# Fitting a helical minibinder to a WYL domain-containing protein

A surface that mixes exposed hydrophobic side chains with charged ones poses an awkward chemical problem: a binder has to shield the first kind from water while leaving the second either solvated or paired. The site studied here, on a WYL domain-containing protein from Thermoleophilia, was such a surface, with tryptophan, methionine, leucine and valine lying among arginines and acidic residues.

The target sequence, which may represent one domain of the protein, was: MTVHAPAETVRGRIPVTWGSVEPIDSERCEYRTGDDDLDWLALRVAMLDADFDVHEPPELLDRLRALAGRVARAVDVE

The starting design, a minibinder of 84 residues, was: PPSEEDRRRVVRRGSEIAERAARELREIAREYRGEEAREKLFKAHHRSFMEFERLMEENPDFKSDVIAAAEAAVVVYLVLLAKQ

The two are predicted to dock like this:
């Protein structure tokens, strides 16, 4: 997935054991993981506190969409 | 083979982690604002997330139960982060 933050910023937010972070340019990086547990991966990605683009798999997008819906409803009810 | 007694223990432990995490995050959101709050919220949430990961590693038969507890903590974290 592509993260819209410098690689150094992202590496400071996630442990090295969660995958690899490689710079694309000074403002973006590529985060890669071999983790097959998509429910857990969605929760990890939520920690990034940066904009990101998920390219695959479609199931991860569905998990993130569900999580975003829960957060949005919790904030809106406030 | 996984037992119901072991599942109840894991679920209780996950709930305890999530409740403590929620208390810590709410305390931070009351005391701090802006970027300082974001940094402190992240550090506290990260510590709790590592506890969930350890619990899941120690109890692989009950991974889904641990993930459910962790999600509750993530929702609290994201709600408080959004209010900063």
């Amino acid at each position: 997935m592509t993260v819209h933050a410098p690689a150094e910023t992202v590496r400071g937010r996630i442990p090295v054991t969660w995958g690899s972070v490689e710079p694309i340019d000074s403002e973006r990086c590529e985060y890669r993981t071999g983790d097959d547990d998509l429910d857990w991966l969605a929760l990890r990605v939520a920690m990034l506190d940066a904009d990101f683009d998920v390219h695959e798999p479609p199931e991860l997008l569905d998990r993130l969409r569900a999580l975003a819906g829960r957060v949005a409803r919790a904030v809106d009810v406030e | 083979p996984p037992s119901e007694e072991d599942r109840r223990r894991v679920v209780r432990r996950g709930s305890e982690i999530a409740e403590r995490a929620a208390r810590e995050l709410r305390e931070i959101a009351r005391e701090y604002r802006g970027e300082e709050a974001r940094e402190k919220l992240f550090k506290a949430h990260h510590r709790s997330f590592m506890e969930f990961e350890r619990l899941m590693e120690e109890n692989p038969d009950f991974k889904s139960d641990v993930i459910a507890a962790a999600e509750a903590a993530v929702v609290v974290y994201l709600v408080l982060l959004a209010k900063q």

All structures and binding effects described here were computed rather than measured, so however reasonable they look, they remain predictions.

In the starting model, binder helix 2 lay across target W18, W40 and M47, while helix 3 ran from target D37 past L43 and L67 toward V75. Each mutant was made from the best design so far, called the reference, and was compared with it.

## Helix 2 and the charged rim

R38L, in binder helix 2, was predicted to weaken binding. The arginine had formed a salt bridge with target D49, an interaction that leucine cannot make. Loss of that charge pair was a plausible cause, but the mutant could not be placed reliably on the target, so its contacts were unknown. R38 stayed.

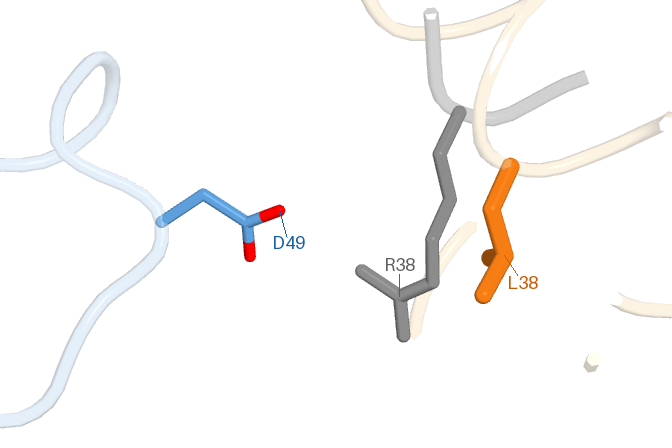
Binder replacement R38L beside target D49, with the old side chain in gray, the new one in orange and the target residue in blue. Here and below, any dashes link polar atoms that lie close in one sampled model; some don't hold up in repeat predictions, and the text doesn't count them.

The calculation favored F49W, in the middle of helix 2. The phenylalanine had rested against target W18, W40, L43, R44 and M47, and tryptophan kept the same neighbors, perhaps covering them more fully with its larger ring. Elsewhere, binder F42 reached target D49 and binder V66 reached target W40, while binder H45 lost touch with target M47. This mutant became the reference.

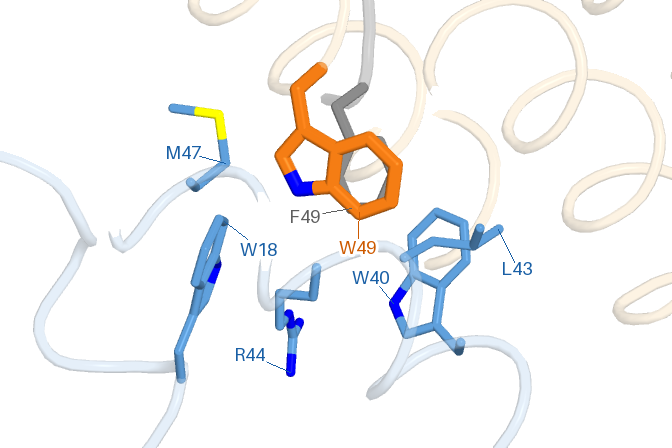
Binder replacement F49W among target W18, W40, L43, R44 and M47.

K83R, at the end of helix 3, was predicted to be neutral. Both lysine and arginine lay against target E78 and formed a salt bridge with it. Arginine added a hydrogen bond to the backbone of target A74, and binder K63 gained contact with target D37, without evident benefit. Either long, positive side chain seemed adequate, and lysine was retained.

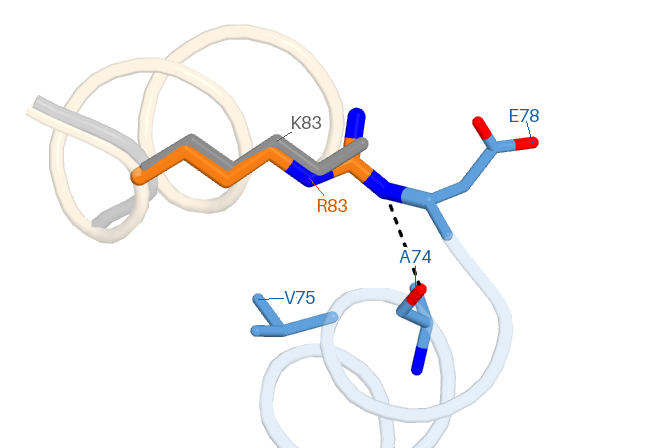
Binder replacement K83R near target A74, V75 and E78.

Predicted affinity was essentially unchanged by E31R, in helix 1. Neither side chain made a persistent contact with the target, which probably explained why even a reversal of charge mattered so little. The reference kept E31.

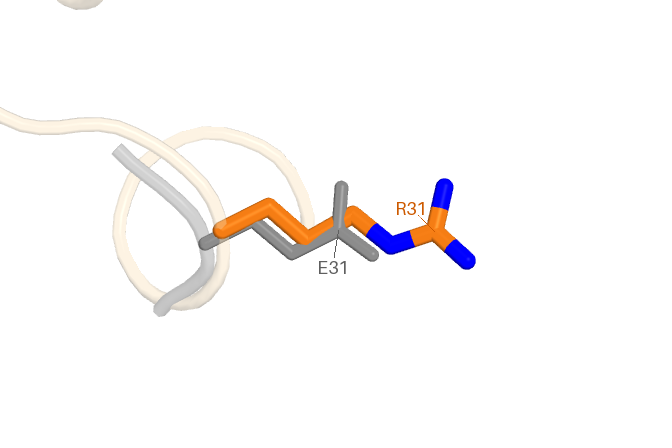
Binder replacement E31R, with no target residue close enough to be drawn.

## The tryptophan patch and the end of helix 3

E53Q, in helix 2, was predicted to impair binding. Glutamate had touched target W18 and W40 and formed a salt bridge with target R44. Glutamine stayed against W40 and hydrogen-bonded to W18, but its neutral amide could not preserve the salt bridge. The two side chains have nearly the same shape, so the result suggested that the negative charge was useful, although several packing contacts also shifted elsewhere. E53 was kept.

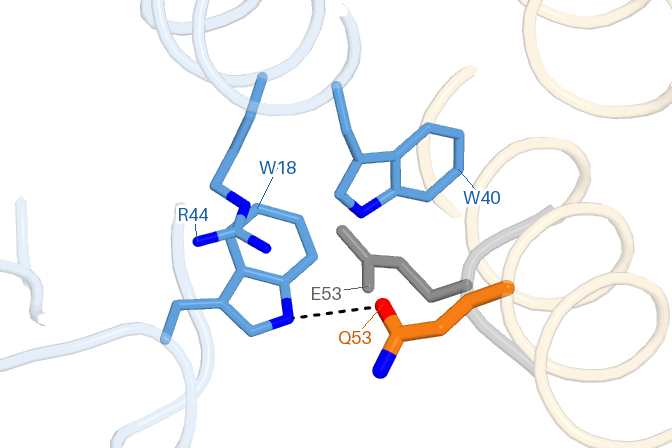
Binder replacement E53Q with target W18, W40 and R44.

The combination of H46L, W49M and V79A was predicted to strengthen binding. In helix 2, binder L46 kept the histidine's contact with target M47 and also reached target P15. Binder M49 lay against target W18, W40, L43 and R44, giving up the tryptophan's contact with M47. In helix 3, binder V79 had touched target V71 and V75, whereas alanine sat against target A74, V75 and E78. Binder R26, in helix 1, also gained a salt bridge with target E78, and binder E53 exchanged its packing against the target tryptophans for a hydrogen bond to W18.

Leucine may have suited its nonpolar neighbors better than histidine, and alanine may have let helix 3 settle closer. Because the replacements came together, none could be given the credit alone. All three were carried forward in the new reference.

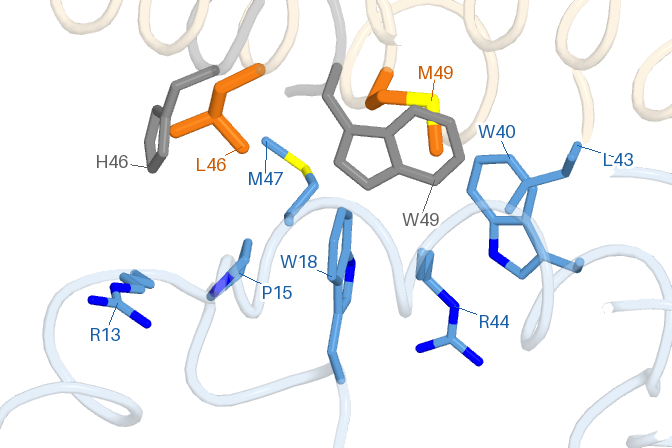
Binder replacements W49M and H46L with target R13, P15, W18, W40, L43, R44 and M47.

M56V, farther along helix 2, was disfavored by the calculation. Both side chains touched target W40, but the surrounding contacts rearranged. Binder M49 lost target L43 and R44, and binder I67 lost target D37, while binder L46 and E53 gained packing against target W18 and E53 paired with target R44. Short, branched valine may have covered the W40 ring less well than flexible methionine, which stayed in the reference.

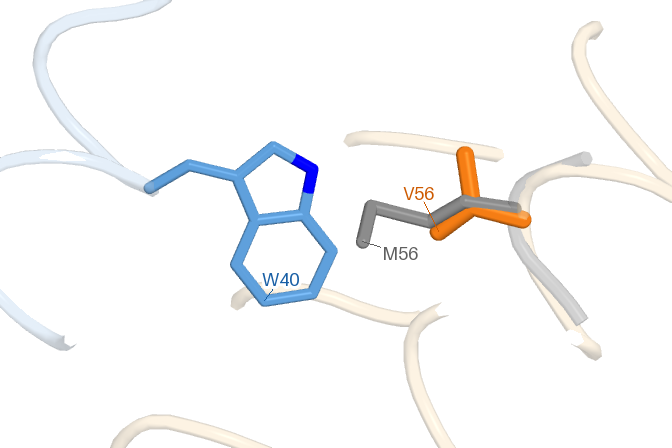
Binder replacement M56V against target W40.

Predicted affinity decreased with A79M, in helix 3. Methionine retained the contacts with target A74 and V75 but not the one with E78. Nearby, binder L80 also lost target E78, and binder K83 lost its hydrogen bond to the backbone of target V75. A reasonable inference was that the longer side chain displaced this end of the helix, at a cost that new packing elsewhere did not repay. Alanine remained.

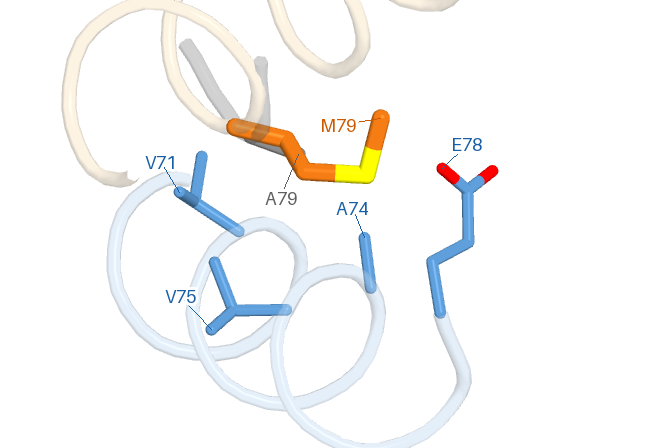
Binder replacement A79M near target V71, A74, V75 and E78.

K83Y was predicted to be deleterious. In this reference, the lysine lay against target V75 and E78 and hydrogen-bonded to the backbone of each. Tyrosine kept the packing but only the hydrogen bond to V75. The salt bridge from binder R26 to target E78 also disappeared, as did the contacts of binder A79 with target A74 and V75. Since arginine had been tolerated, this position appeared to suit a flexible, positive side chain better than an aromatic ring. K83 was kept.

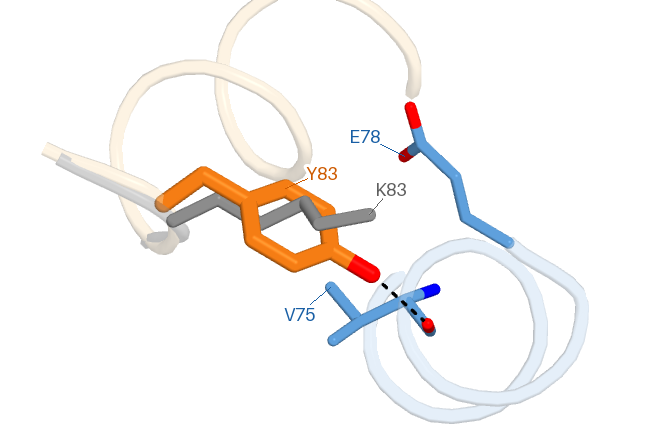
Binder replacement K83Y beside target V75 and E78.

## Around target M47 and the face of helix 3

H45V, in helix 2, was predicted to improve binding. Histidine had packed against target M47, whereas valine only grazed it, so the direct contact did not explain the result. The gains lay elsewhere: binder L46 reached target W18, binder E53 settled against target W40, and binder Y77 formed a hydrogen bond to the backbone of target M47, although binder V74 lost target L67. The smaller side chain may have given its neighbors room to fit better. This mutant became the reference.

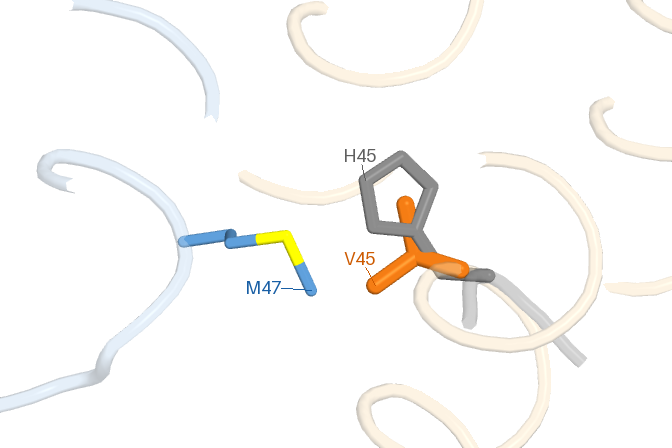
Binder replacement H45V near target M47.

Together, R26V, V45A and A79V were predicted to weaken binding greatly. Valine at binder position 26 gave up the salt bridge with target E78 and found no lasting partner. Binder A45, like the valine before it, hardly reached target M47. Binder V79 touched target V71 and V75 in place of the alanine's A74, V75 and E78, and binder K83 lost its hold on target V75. The pattern echoed A79M and fitted a preference for a small residue at 79, but that effect could not be separated from those of the other replacements. None was retained.

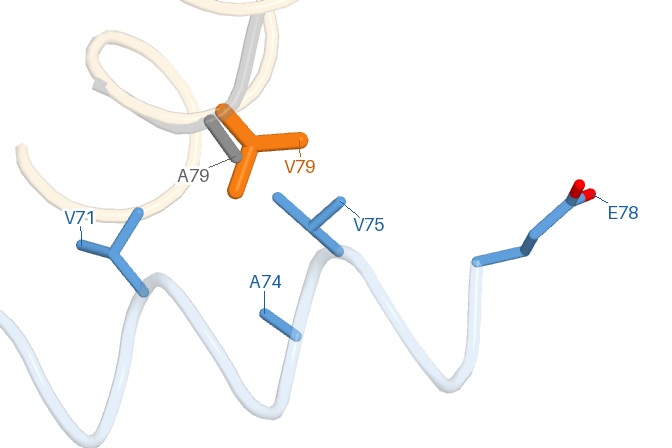
Binder replacement A79V with target V71, A74, V75 and E78.

The calculation strongly disfavored the mutant carrying R26Y, I67V and Y77I. Binder Y26 had no stable contact to replace the salt bridge with target E78. In helix 3, shortening binder I67 to valine preserved contact with target D39 and W40 but lost D37. Binder I77 still touched target M47, yet lacked the hydroxyl with which tyrosine had bonded to its backbone. Each replacement thus removed an interaction, and any of them could have contributed. The reference was unchanged.

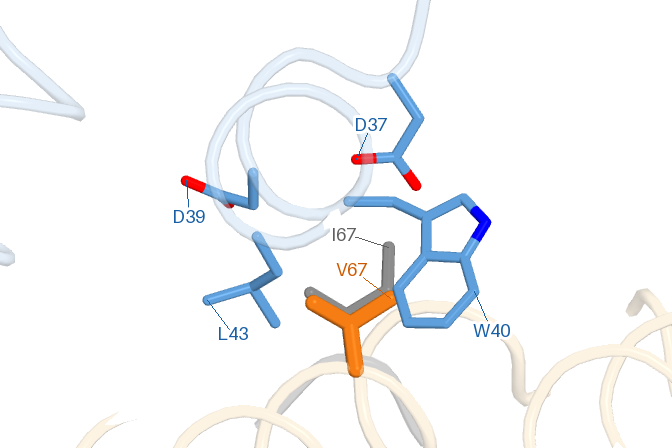
Binder replacement I67V near target D37, D39, W40 and L43.

With L78P, in helix 3, predicted affinity decreased sharply. Leucine had reached into a nonpolar cluster formed by target A46, L67 and V71, of which proline touched only V71. Proline also lacks the backbone NH needed for a helical hydrogen bond, so it probably distorted the helix as well as leaving space unfilled. Consistent with that reading, binder R26 and A79 both lost target E78. L78 stayed.

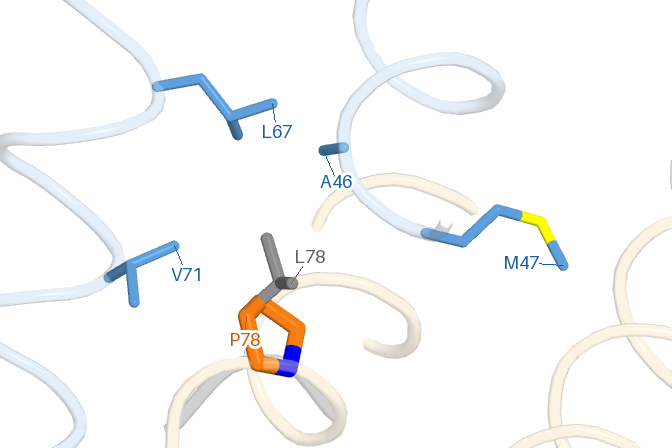
Binder replacement L78P among target A46, M47, L67 and V71.

E53A, Y77S and L81Q, made together, were predicted to impair binding severely. Binder A53 lost the hydrogen bond to target W18 and scarcely reached W40. Binder S77 kept neither the packing against target M47 nor the bond to its backbone: serine has a hydroxyl, but little of tyrosine's reach. Binder Q81 only brushed target D49, against which leucine had rested. Contact thinned on both helices at once, so the cost could not be assigned to one position, and the mutant was set aside.

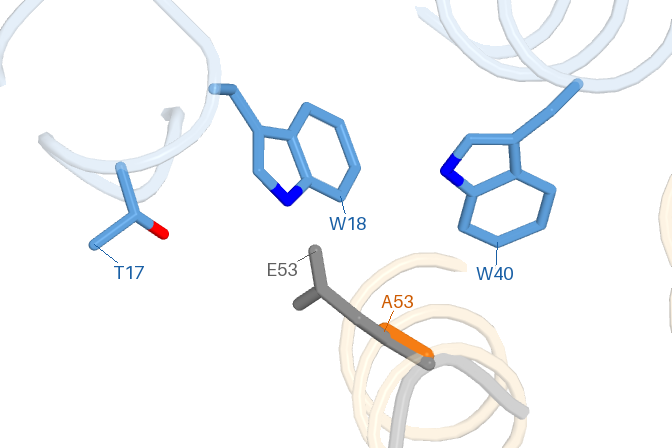
Binder replacement E53A with target T17, W18 and W40.

## The edges of helix 3

A82L was neither favored nor disfavored by the calculation. Alanine had only skimmed target V75, and leucine packed against it, but binder K83 lost its hydrogen bond to the backbone of that same residue. The gain and the loss may have cancelled. The reference kept alanine.

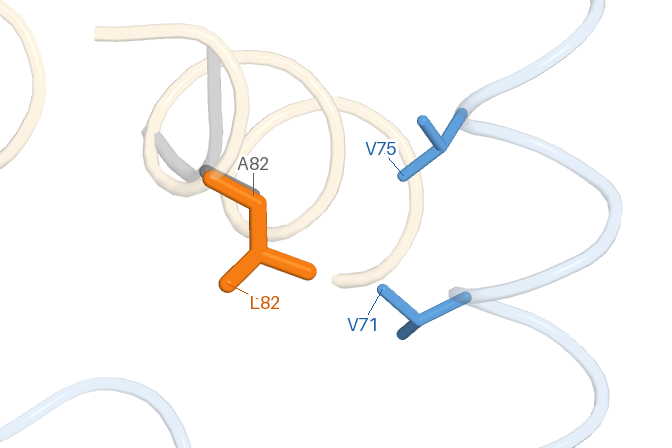
Binder replacement A82L near target V71 and V75.

L81K was predicted to be highly deleterious. Leucine had packed against target D49, and lysine formed a salt bridge with it instead. Meanwhile, binder R26 lost its salt bridge with target E78, and binder A79 lost target V75 and E78. A new charge pair must repay the cost of stripping water from both partners, and this one may have failed to do so while also disturbing the nearby packing. L81 was retained.

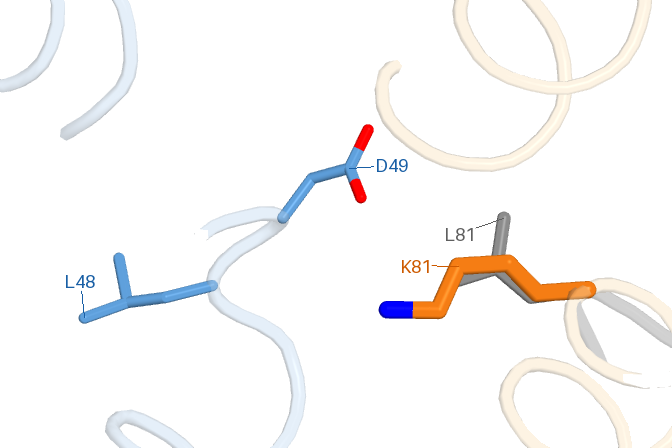
Binder replacement L81K beside target L48 and D49.

E71S left predicted affinity about where it had been. Glutamate had touched target L43 and formed a salt bridge with target R70, while serine kept the L43 contact and hydrogen-bonded to R70. A neutral polar partner therefore appeared sufficient for this arginine. With no clear advantage to serine, E71 remained.

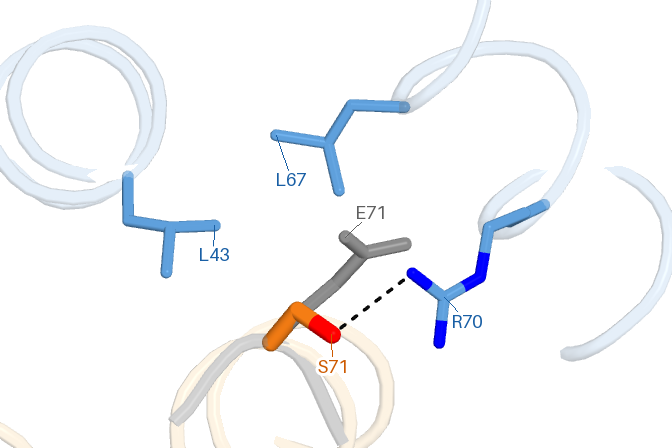
Binder replacement E71S with target L43, L67 and R70.

## The surface around target W18 and W40

The mutant combining M49R, A70S and L78F was strongly disfavored by the calculation. In the reference, binder M49 lay among target W18, W40, L43, R44 and M47, binder A70 sat at the fringe of target W40 and L43, and binder L78 met target A46, L67 and V71. The mutant gave no trustworthy bound arrangement, so its contacts could not explain the outcome. On chemical grounds, an arginine in a largely nonpolar patch beside target R44 was suspect, but the polar serine or bulkier phenylalanine could also have been responsible. None was carried forward.

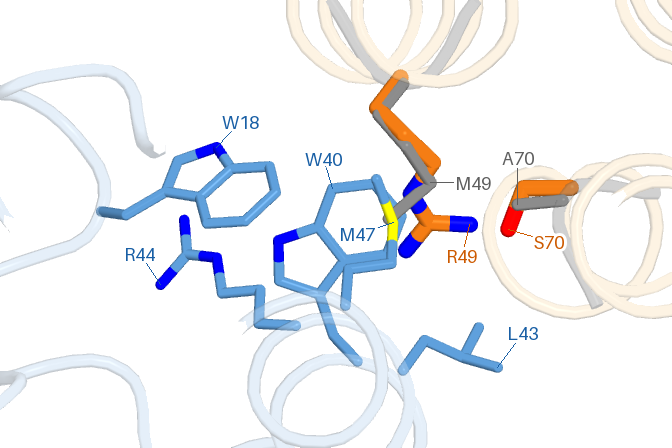
Binder replacements M49R and A70S with target W18, W40, L43, R44 and M47.

E53L was predicted to weaken binding. Leucine maintained the contact with target W40 but could not hydrogen-bond to W18, and new packing of binder M50 against target W18 and of binder E71 against target L67 did not compensate. Glutamine had made that hydrogen bond and had still been disfavored, so the bond alone could not account for the preference. The position seemed to suit a carboxylate, which both accepts hydrogen bonds and offers a negative charge near target R44. E53 stayed.

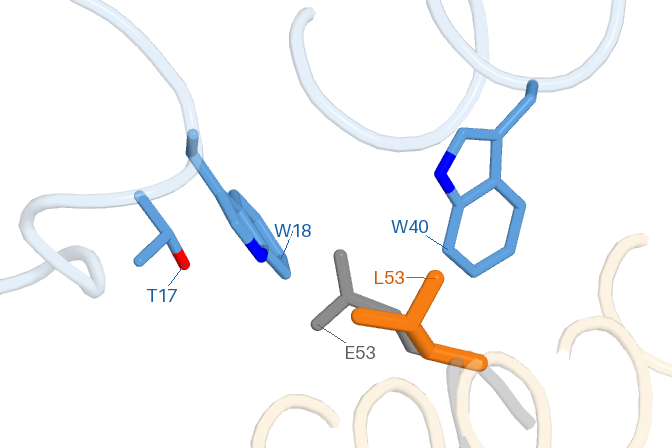
Binder replacement E53L near target T17, W18 and W40.

## The interface as a whole

The best design overall was the reference established by H45V. It differed from the start by H45V, H46L, F49M (reached by way of tryptophan) and V79A, and it was predicted to bind far better, with a confidently modelled interface.

Its sequence was: PPSEEDRRRVVRRGSEIAERAARELREIAREYRGEEAREKLFKAVLRSMMEFERLMEENPDFKSDVIAAAEAAVVVYLALLAKQ

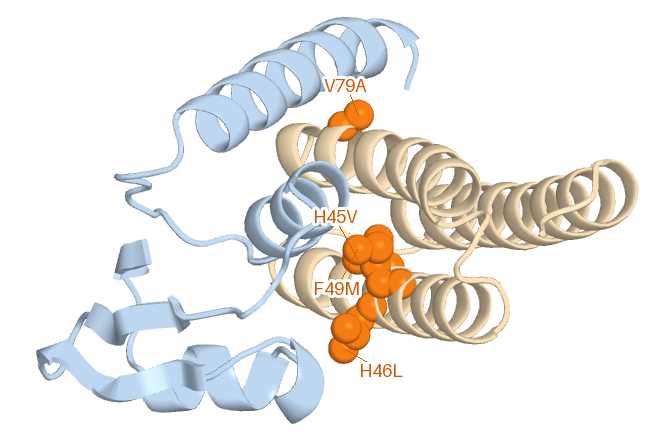
The whole final complex, with the target in pale blue, the binder in pale orange and the side chains that differ from the start as orange spheres.

The predictions favored a binder that covered this target with two largely nonpolar helical faces. On helix 2, binder F42, L46, M49, M50, F52 and M56 spanned the surface around target P15, W18, W40 and M47. Position 49 suited a sizeable hydrophobic side chain, and position 56 suited methionine better than valine. On helix 3, binder L78 occupied the cluster of target A46, L67 and V71, and leucine was much preferred to lysine at 81. Binder I67 and Y77 added packing and, for the tyrosine, a backbone hydrogen bond, although neither was tested alone. Beside these larger residues, the calculation favored compact ones, valine at 45 and alanine at 79.

Among the binder's polar positions, the predictions favored glutamate at 53 beside target W18, arginine at 38 opposite target D49, and lysine or arginine at 83 near target E78. The salt bridge from binder R26 to that same glutamate was missing in several disfavored mutants, but its contribution was never isolated. Binder positions 31, 71 and 82 tolerated the replacements tried. The changes to avoid, according to the predictions, were proline at 78, extra bulk at 79, tyrosine at 83, loss of the carboxylate at 53, and a positive charge in place of hydrophobic packing at 81 and possibly at 49.